Scientist: An arginine, paired with binder glutamates, stands out at this site on the target, a DUF2023 family protein from the PVC group.

The target sequence is MQVFGHHVYEYRKGLRNLVLHTVRADELHAAIHRLELAEIEYQTYPVKNTDRVNIFFGAKESVDVIRVIGKDDLNHYTPEEDFMLGTMLGYDRRQQCVRYLEQRVKWEKRQAQSTEKSDVLDRGC

The starting minibinder, 65 residues long, is MSYEERFKIVKYALAKVVELEEEFEKNNPDLSPEDKERYIQQISGGLYRFALKELIKLFLEIKKQ

In silico complex, binder last:
């Protein structure tokens, strides 16, 4: 909860546009109440097979993108969704570009292999 | 312009950002991290912001359908 409060303070000072913070399920109500009192937009998703919850909070426009994605498992984000998240979280822009381009190539290769039924071979095409 | 064509433009723009920044670093290997970041913003910042905005627009348009 102390780290959560620090992140809320940083957001209110304009240091962050979107924050991703994980809390225990028994702390969720207190964290949400604090965000609601501060009139900060938020969206929550449970972390699979744990007692923890991911809280995205920040600028309405950023949180709206998270809501449109609508996925509780970050591993299921498409390359585009992952890129938007990393950018909104303030990650290094060039690293995000490289990551996106790599993920896009892998995704397109999987699509081509699925269509061609050339499935079990890893040839680096 | 189709969604596919717009995605190609975004991919090309992001690839160009990486290319421009790598060329800059190759030509200026001894810059401090602070100076490198400053020049990188000047070199590719506008192209990066363009690509990001287009990507977000595309994502939101597809979701509305």
């Amino acid at each position: 909860m102390q780290v959560f409060g620090h992140h809320v303070y940083e957001y209110r000072k304009g240091l962050r546009n979107l924050v991703l913070h994980t809390v225990r399920a028994d702390e969720l109500h207190a964290a949400i109440h604090r965000l609601e009192l501060a009139e900060i937009e938020y969206q929550t998703y449970p972390v699979k097979n744990t007692d923890r919850v991911n809280i995205f909070f920040g600028a309405k426009e950023s949180v709206d993108v998270i809501r449109v994605i609508g996925k509780d498992d970050l591993n299921h984000y498409t390359p585009e969704e992952d890129f938007m998240l990393g950018t909104m979280l303030g990650y290094d822009r060039r690293q995000q570009c490289v990551r996106y381009l790599e993920q896009r190539v892998k995704w397109e290769k999987r699509q081509a292999q699925s269509t061609e039924k050339s499935d079990v071979l890893d040839r680096g095409c | 312009m189709s969604y596919e064509e717009r995605f190609k433009i975004v991919k090309y723009a992001l690839a160009k950002v990486v290319e421009l920044e790598e060329e800059f670093e190759k030509n200026n290997p001894d810059l401090s991290p602070e100076d490198k970041e400053r020049y990188i913003q000047q070199i590719s910042g506008g192209l990066y912001r363009f690509a990001l905005k287009e990507l977000i627009k595309l994502f939101l348009e597809i979701k509305k359908q």

How do they fit together?

Colleague: Two binder helices lie against a largely helical surface, where that arginine, target R94, sits near nonpolar and aromatic residues. All structures and binding effects here are inferred by computation, not observed.

Scientist: Binder E25 forms a salt bridge with target R94. What does E25K do?

Colleague: It ranks about the same, so the starting design remains the current lead. The lysine rests against R94 despite their like charges, and binder Y48 gains packing against target T87. The original bridge probably contributes little.

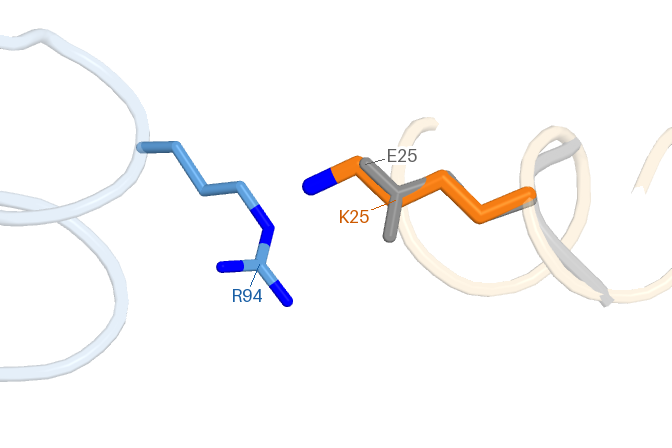
E25K near target R94, with the old binder laid onto the new pose, the old side chain gray, the new one orange and target residues blue. Dashes in these pictures mark polar contacts in a single prediction; the discussion ignores those that don't recur across predictions.

Scientist: Binder F7 lies against target E80. What about F7Y?

Colleague: The ranking is essentially unchanged, and F7 stays. Tyrosine makes the same contact, so its hydroxyl seems to add nothing to the ring.

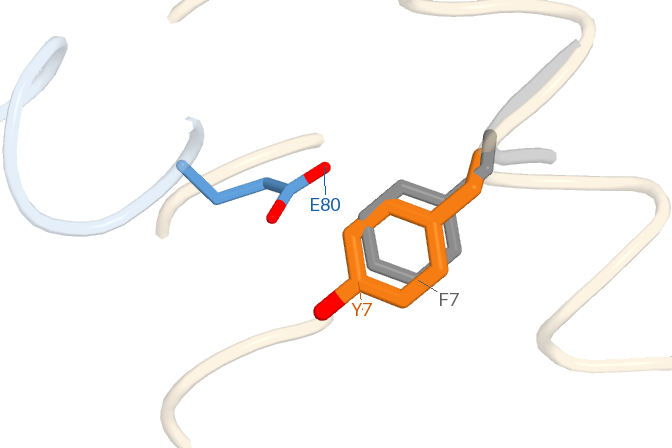
F7Y beside target E80.

Scientist: And I56M, where the binder's isoleucine meets target M84?

Colleague: Predicted affinity holds level, so the edit is not kept. Methionine also meets M84, suggesting that either nonpolar shape serves.

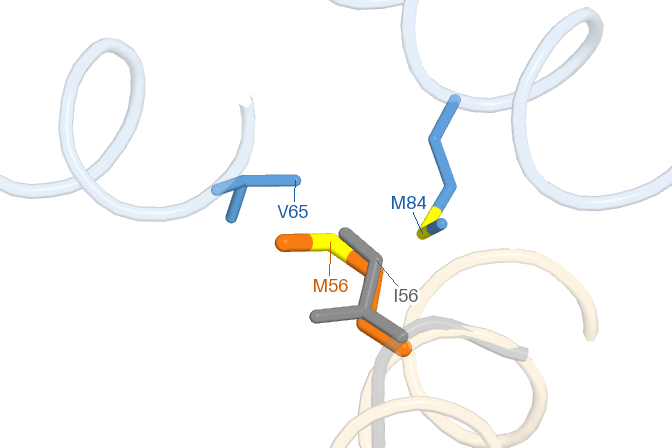
I56M with target V65 and M84.

Scientist: Binder Q41 hydrogen-bonds to target R93. How does Q41L fare?

Colleague: It ranks alongside the current lead, which keeps Q41. Leucine's side chain cannot make that bond, so the bond may be dispensable, but the mutant's placement is too uncertain to say more.

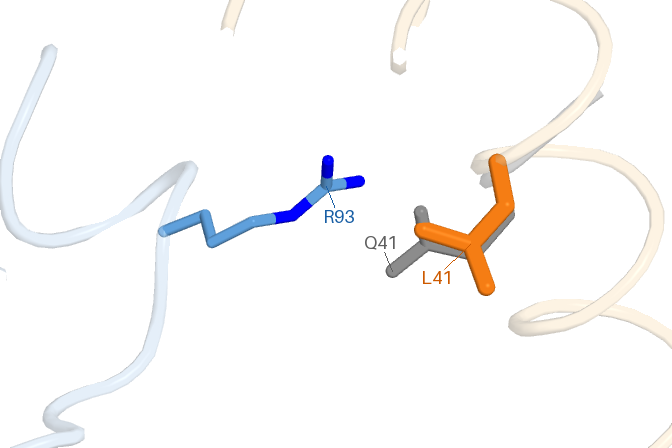
Q41L near target R93.

Scientist: Binder E4, early in the first helix, has no consistent contact with the target. What happens with E4P?

Colleague: That mutant ranks far better and becomes the current lead. Proline only grazes target R104, while binder A15 gains contact with target L101. These contacts hardly explain so large a gain. Proline is often tolerated near a helix's start and might steady it here.

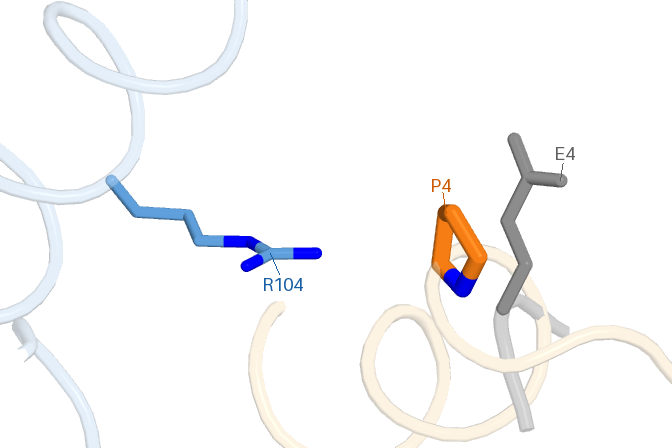
E4P near target R104, with the old binder laid onto the new pose.

Scientist: With binder A15 now against target L101, what does A15V do?

Colleague: It is expected to reduce affinity, so alanine stays. Valine still touches L101 but finds no new partner. Its branched side chain may fit less comfortably, and it favors a helix less than alanine does.

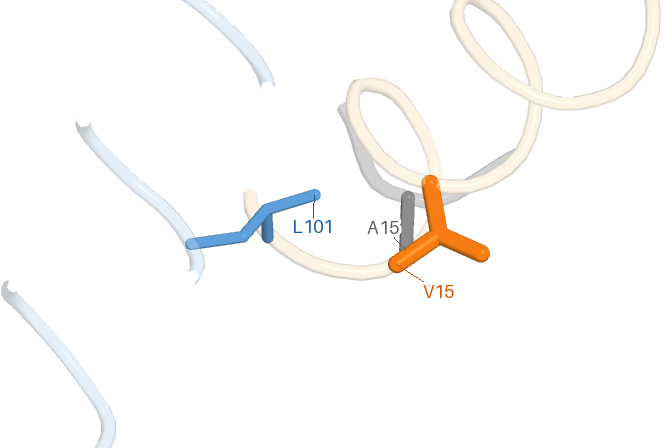
A15V beside target L101.

Scientist: Binder E21 forms salt bridges with target R93 and R94 and also leans on R94. What about E21R?

Colleague: It ranks far worse and is dropped. No reliable bound arrangement emerges, plausibly because a positive side chain now faces the arginines. Charge seems to matter much more here than at binder position 25.

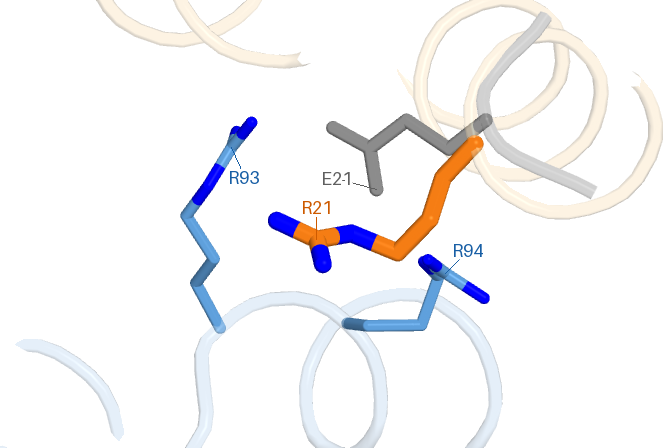
E21R with target R93 and R94, the mutant laid onto the earlier design's pose.

Scientist: On the second helix, binder F59 sits among target V68, I69, E81 and M84. How does F59W compare?

Colleague: It is expected to enhance affinity, making E4P+F59W the current lead. Tryptophan keeps those partners, reaches target E80 and hydrogen-bonds to E81. Its larger ring, with an NH donor, probably suits this partly nonpolar, partly acidic patch.

Contacts shift elsewhere too. Binder F7, K11 and L14 gain packing against target R104, L101 and C97, respectively. Binder A15 and E21 lose their packing against target L101 and R94, and binder S44 loses a hydrogen bond to target R93.

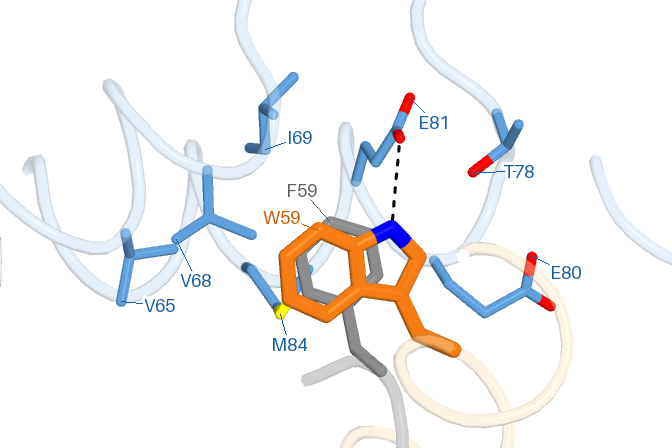
F59W among target V68, I69, E80, E81 and M84.

Scientist: Binder K11 lies along target L101 and R104 and forms a salt bridge with E108. What does K11A do?

Colleague: The mutant ranks worse, so K11 is retained. Alanine merely brushes L101. The likely cost is losing both the long chain that packs and the charged tip that pairs with E108.

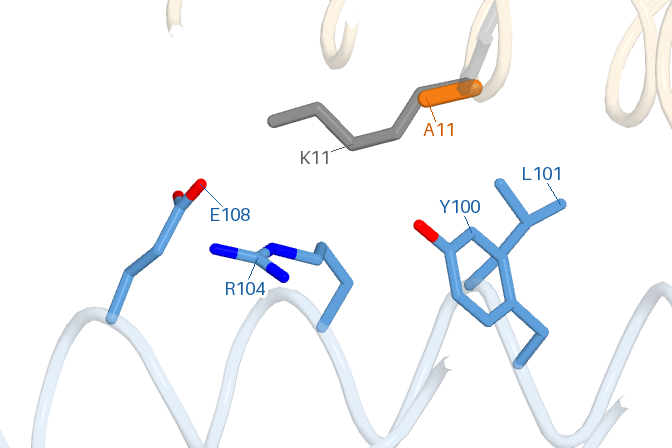
K11A with target Y100, L101, R104 and E108.

Scientist: Binder Y48 contacts target F83, R93 and C97. And Y48H?

Colleague: That edit is expected to reduce affinity and is set aside. Histidine keeps only R93, so its smaller, more polar ring apparently covers this surface less well.

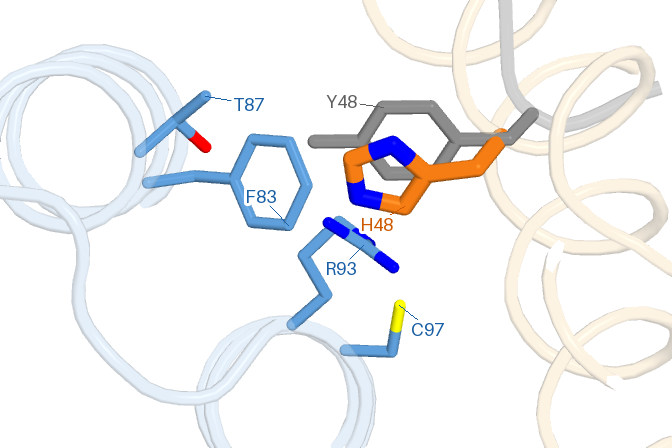
Y48H with target F83, T87, R93 and C97.

Scientist: Binder L52 currently rests on target F83. What comes of L52E?

Colleague: It ranks better, and the current lead becomes E4P+F59W+L52E. Glutamate only skims target F83 and T87, while binder E21 regains its packing against target R94. The local contacts don't explain the gain, though a small adjustment in how the binder sits could contribute.

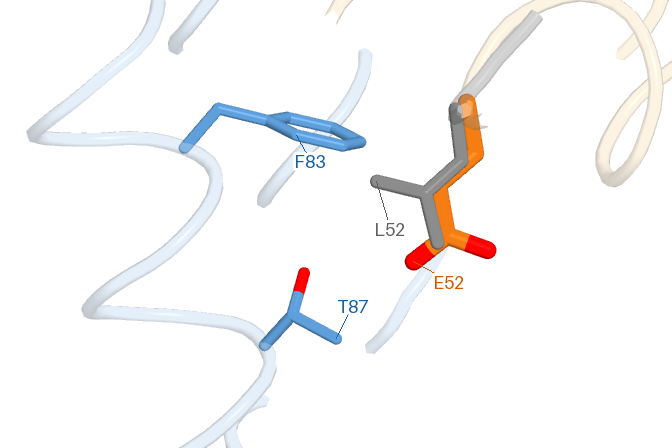
L52E near target F83 and T87.

Scientist: In this lead, binder Y48 still meets target F83, R93 and C97. How does Y48H fare here?

Colleague: It ranks far worse, and tyrosine stays. Histidine touches R93 and C97 but again misses F83. Binder E52 settles against F83, and binder K63 loses its hydrogen bond to the backbone of target I69. Both histidine mutants suggest that the ring's reach to F83 matters.

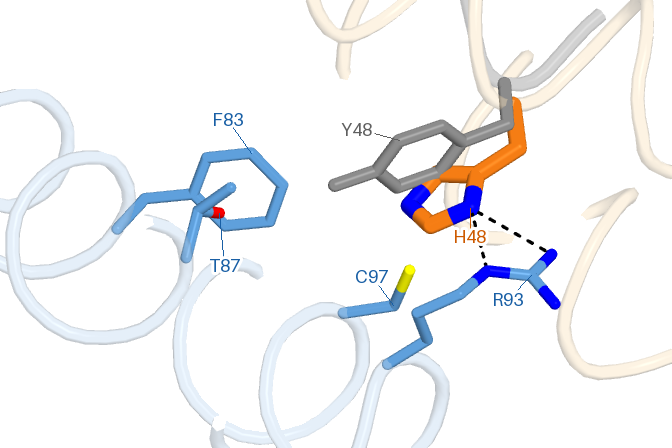
Y48H in the E52-containing binder, with target F83, T87, R93 and C97.

Scientist: Binder K11 likewise retains target L101, R104 and its bridge to E108. What about K11A in this background?

Colleague: A large reduction in affinity is expected, so the current lead stands. This time the mutant cannot be placed with confidence. Together with the earlier result, that points to a need for lysine's length, its charge or both.

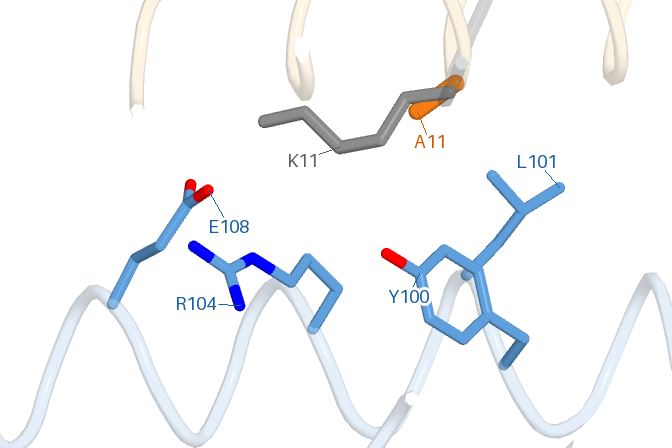
K11A with target Y100, L101, R104 and E108, the mutant laid onto the earlier design's pose.

Scientist: Binder V18 sits against target R94 and V98. What does V18L do?

Colleague: It ranks far worse and is not carried forward. Leucine keeps those partners and adds target C97, but binder E21 loses its packing against R94, and binder K63 loses its hydrogen bonds to the backbone of target V68 and I69. The extra bulk may nudge the binder enough to disturb distant contacts.

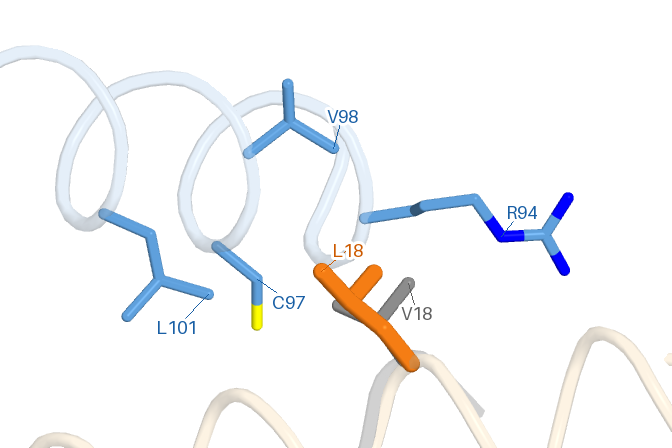
V18L with target R94, C97, V98 and L101.

Scientist: Binder F7 now contacts target E80 and R104. How about F7Q?

Colleague: It is expected to reduce affinity sharply, so F7 remains. The bound geometry is unresolved. Since tyrosine is tolerated in the starting design, a broad aromatic face may be what glutamine lacks.

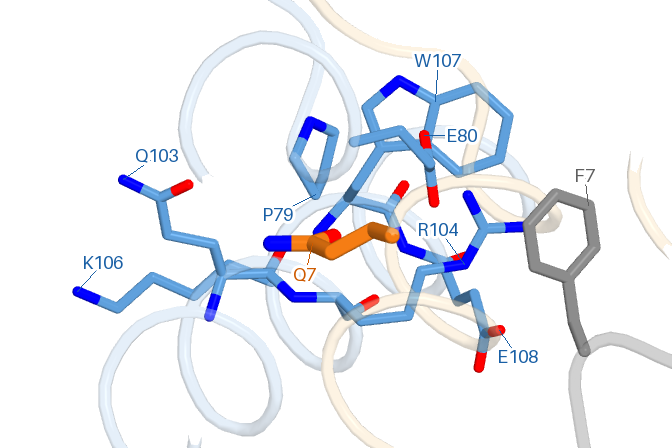
F7Q near target E80, R104 and their neighbors, the mutant laid onto the earlier design's pose.

Scientist: Binder E52 lightly touches target F83 and T87. What happens with E52P?

Colleague: The mutant ranks far worse, and glutamate stays. There is no dependable model of its contacts. Unlike position 4, this position lies well inside a helix, where proline's missing backbone NH probably disrupts the structure that presents binder Y48 and W59.

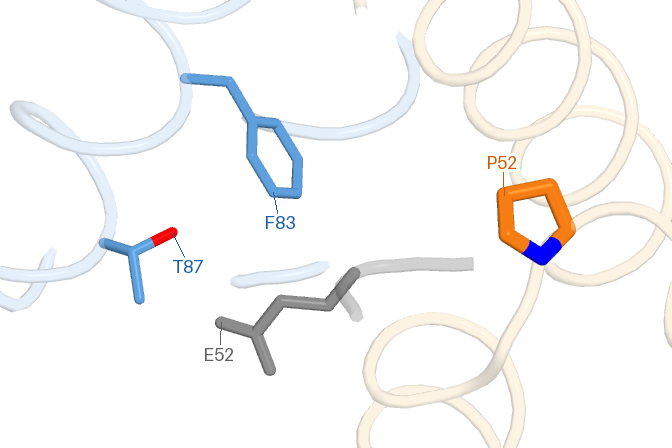
E52P near target F83 and T87, the mutant laid onto the earlier design's pose.

Scientist: Which design is best overall?

Colleague: E4P+F59W+L52E, which ranks far better than the start and has a confidently predicted interface.

Its sequence is MSYPERFKIVKYALAKVVELEEEFEKNNPDLSPEDKERYIQQISGGLYRFAEKELIKLWLEIKKQ

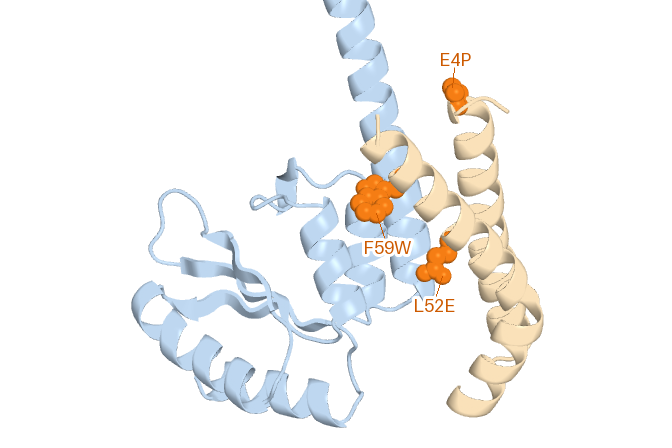
The final complex, with the target pale blue, the binder pale orange and the side chains from E4P+F59W+L52E as orange spheres.

Scientist: So what does this target want from a binder?

Colleague: On the binder's first helix, the predictions favor an aromatic ring at 7 against target E80 and R104, lysine at 11 reaching target L101 and E108, and glutamate at 21 facing target R94. They prefer compact side chains nearby, alanine at 15 and valine at 18.

On the second helix, they favor tyrosine at 48 across target F83, R93 and C97, and tryptophan at 59, covering target V68, I69 and M84 while hydrogen-bonding to E81. Binder position 56 accepts isoleucine or methionine against target M84. Proline at binder position 4 and glutamate at 52 are also favored despite little direct contact, whereas the edits at 25 and 41 make little difference.

The predictions argue against arginine at 21, extra bulk at 15 or 18, trimming 11 to alanine, smaller and more polar replacements at 7 or 48, and proline within the second helix at 52.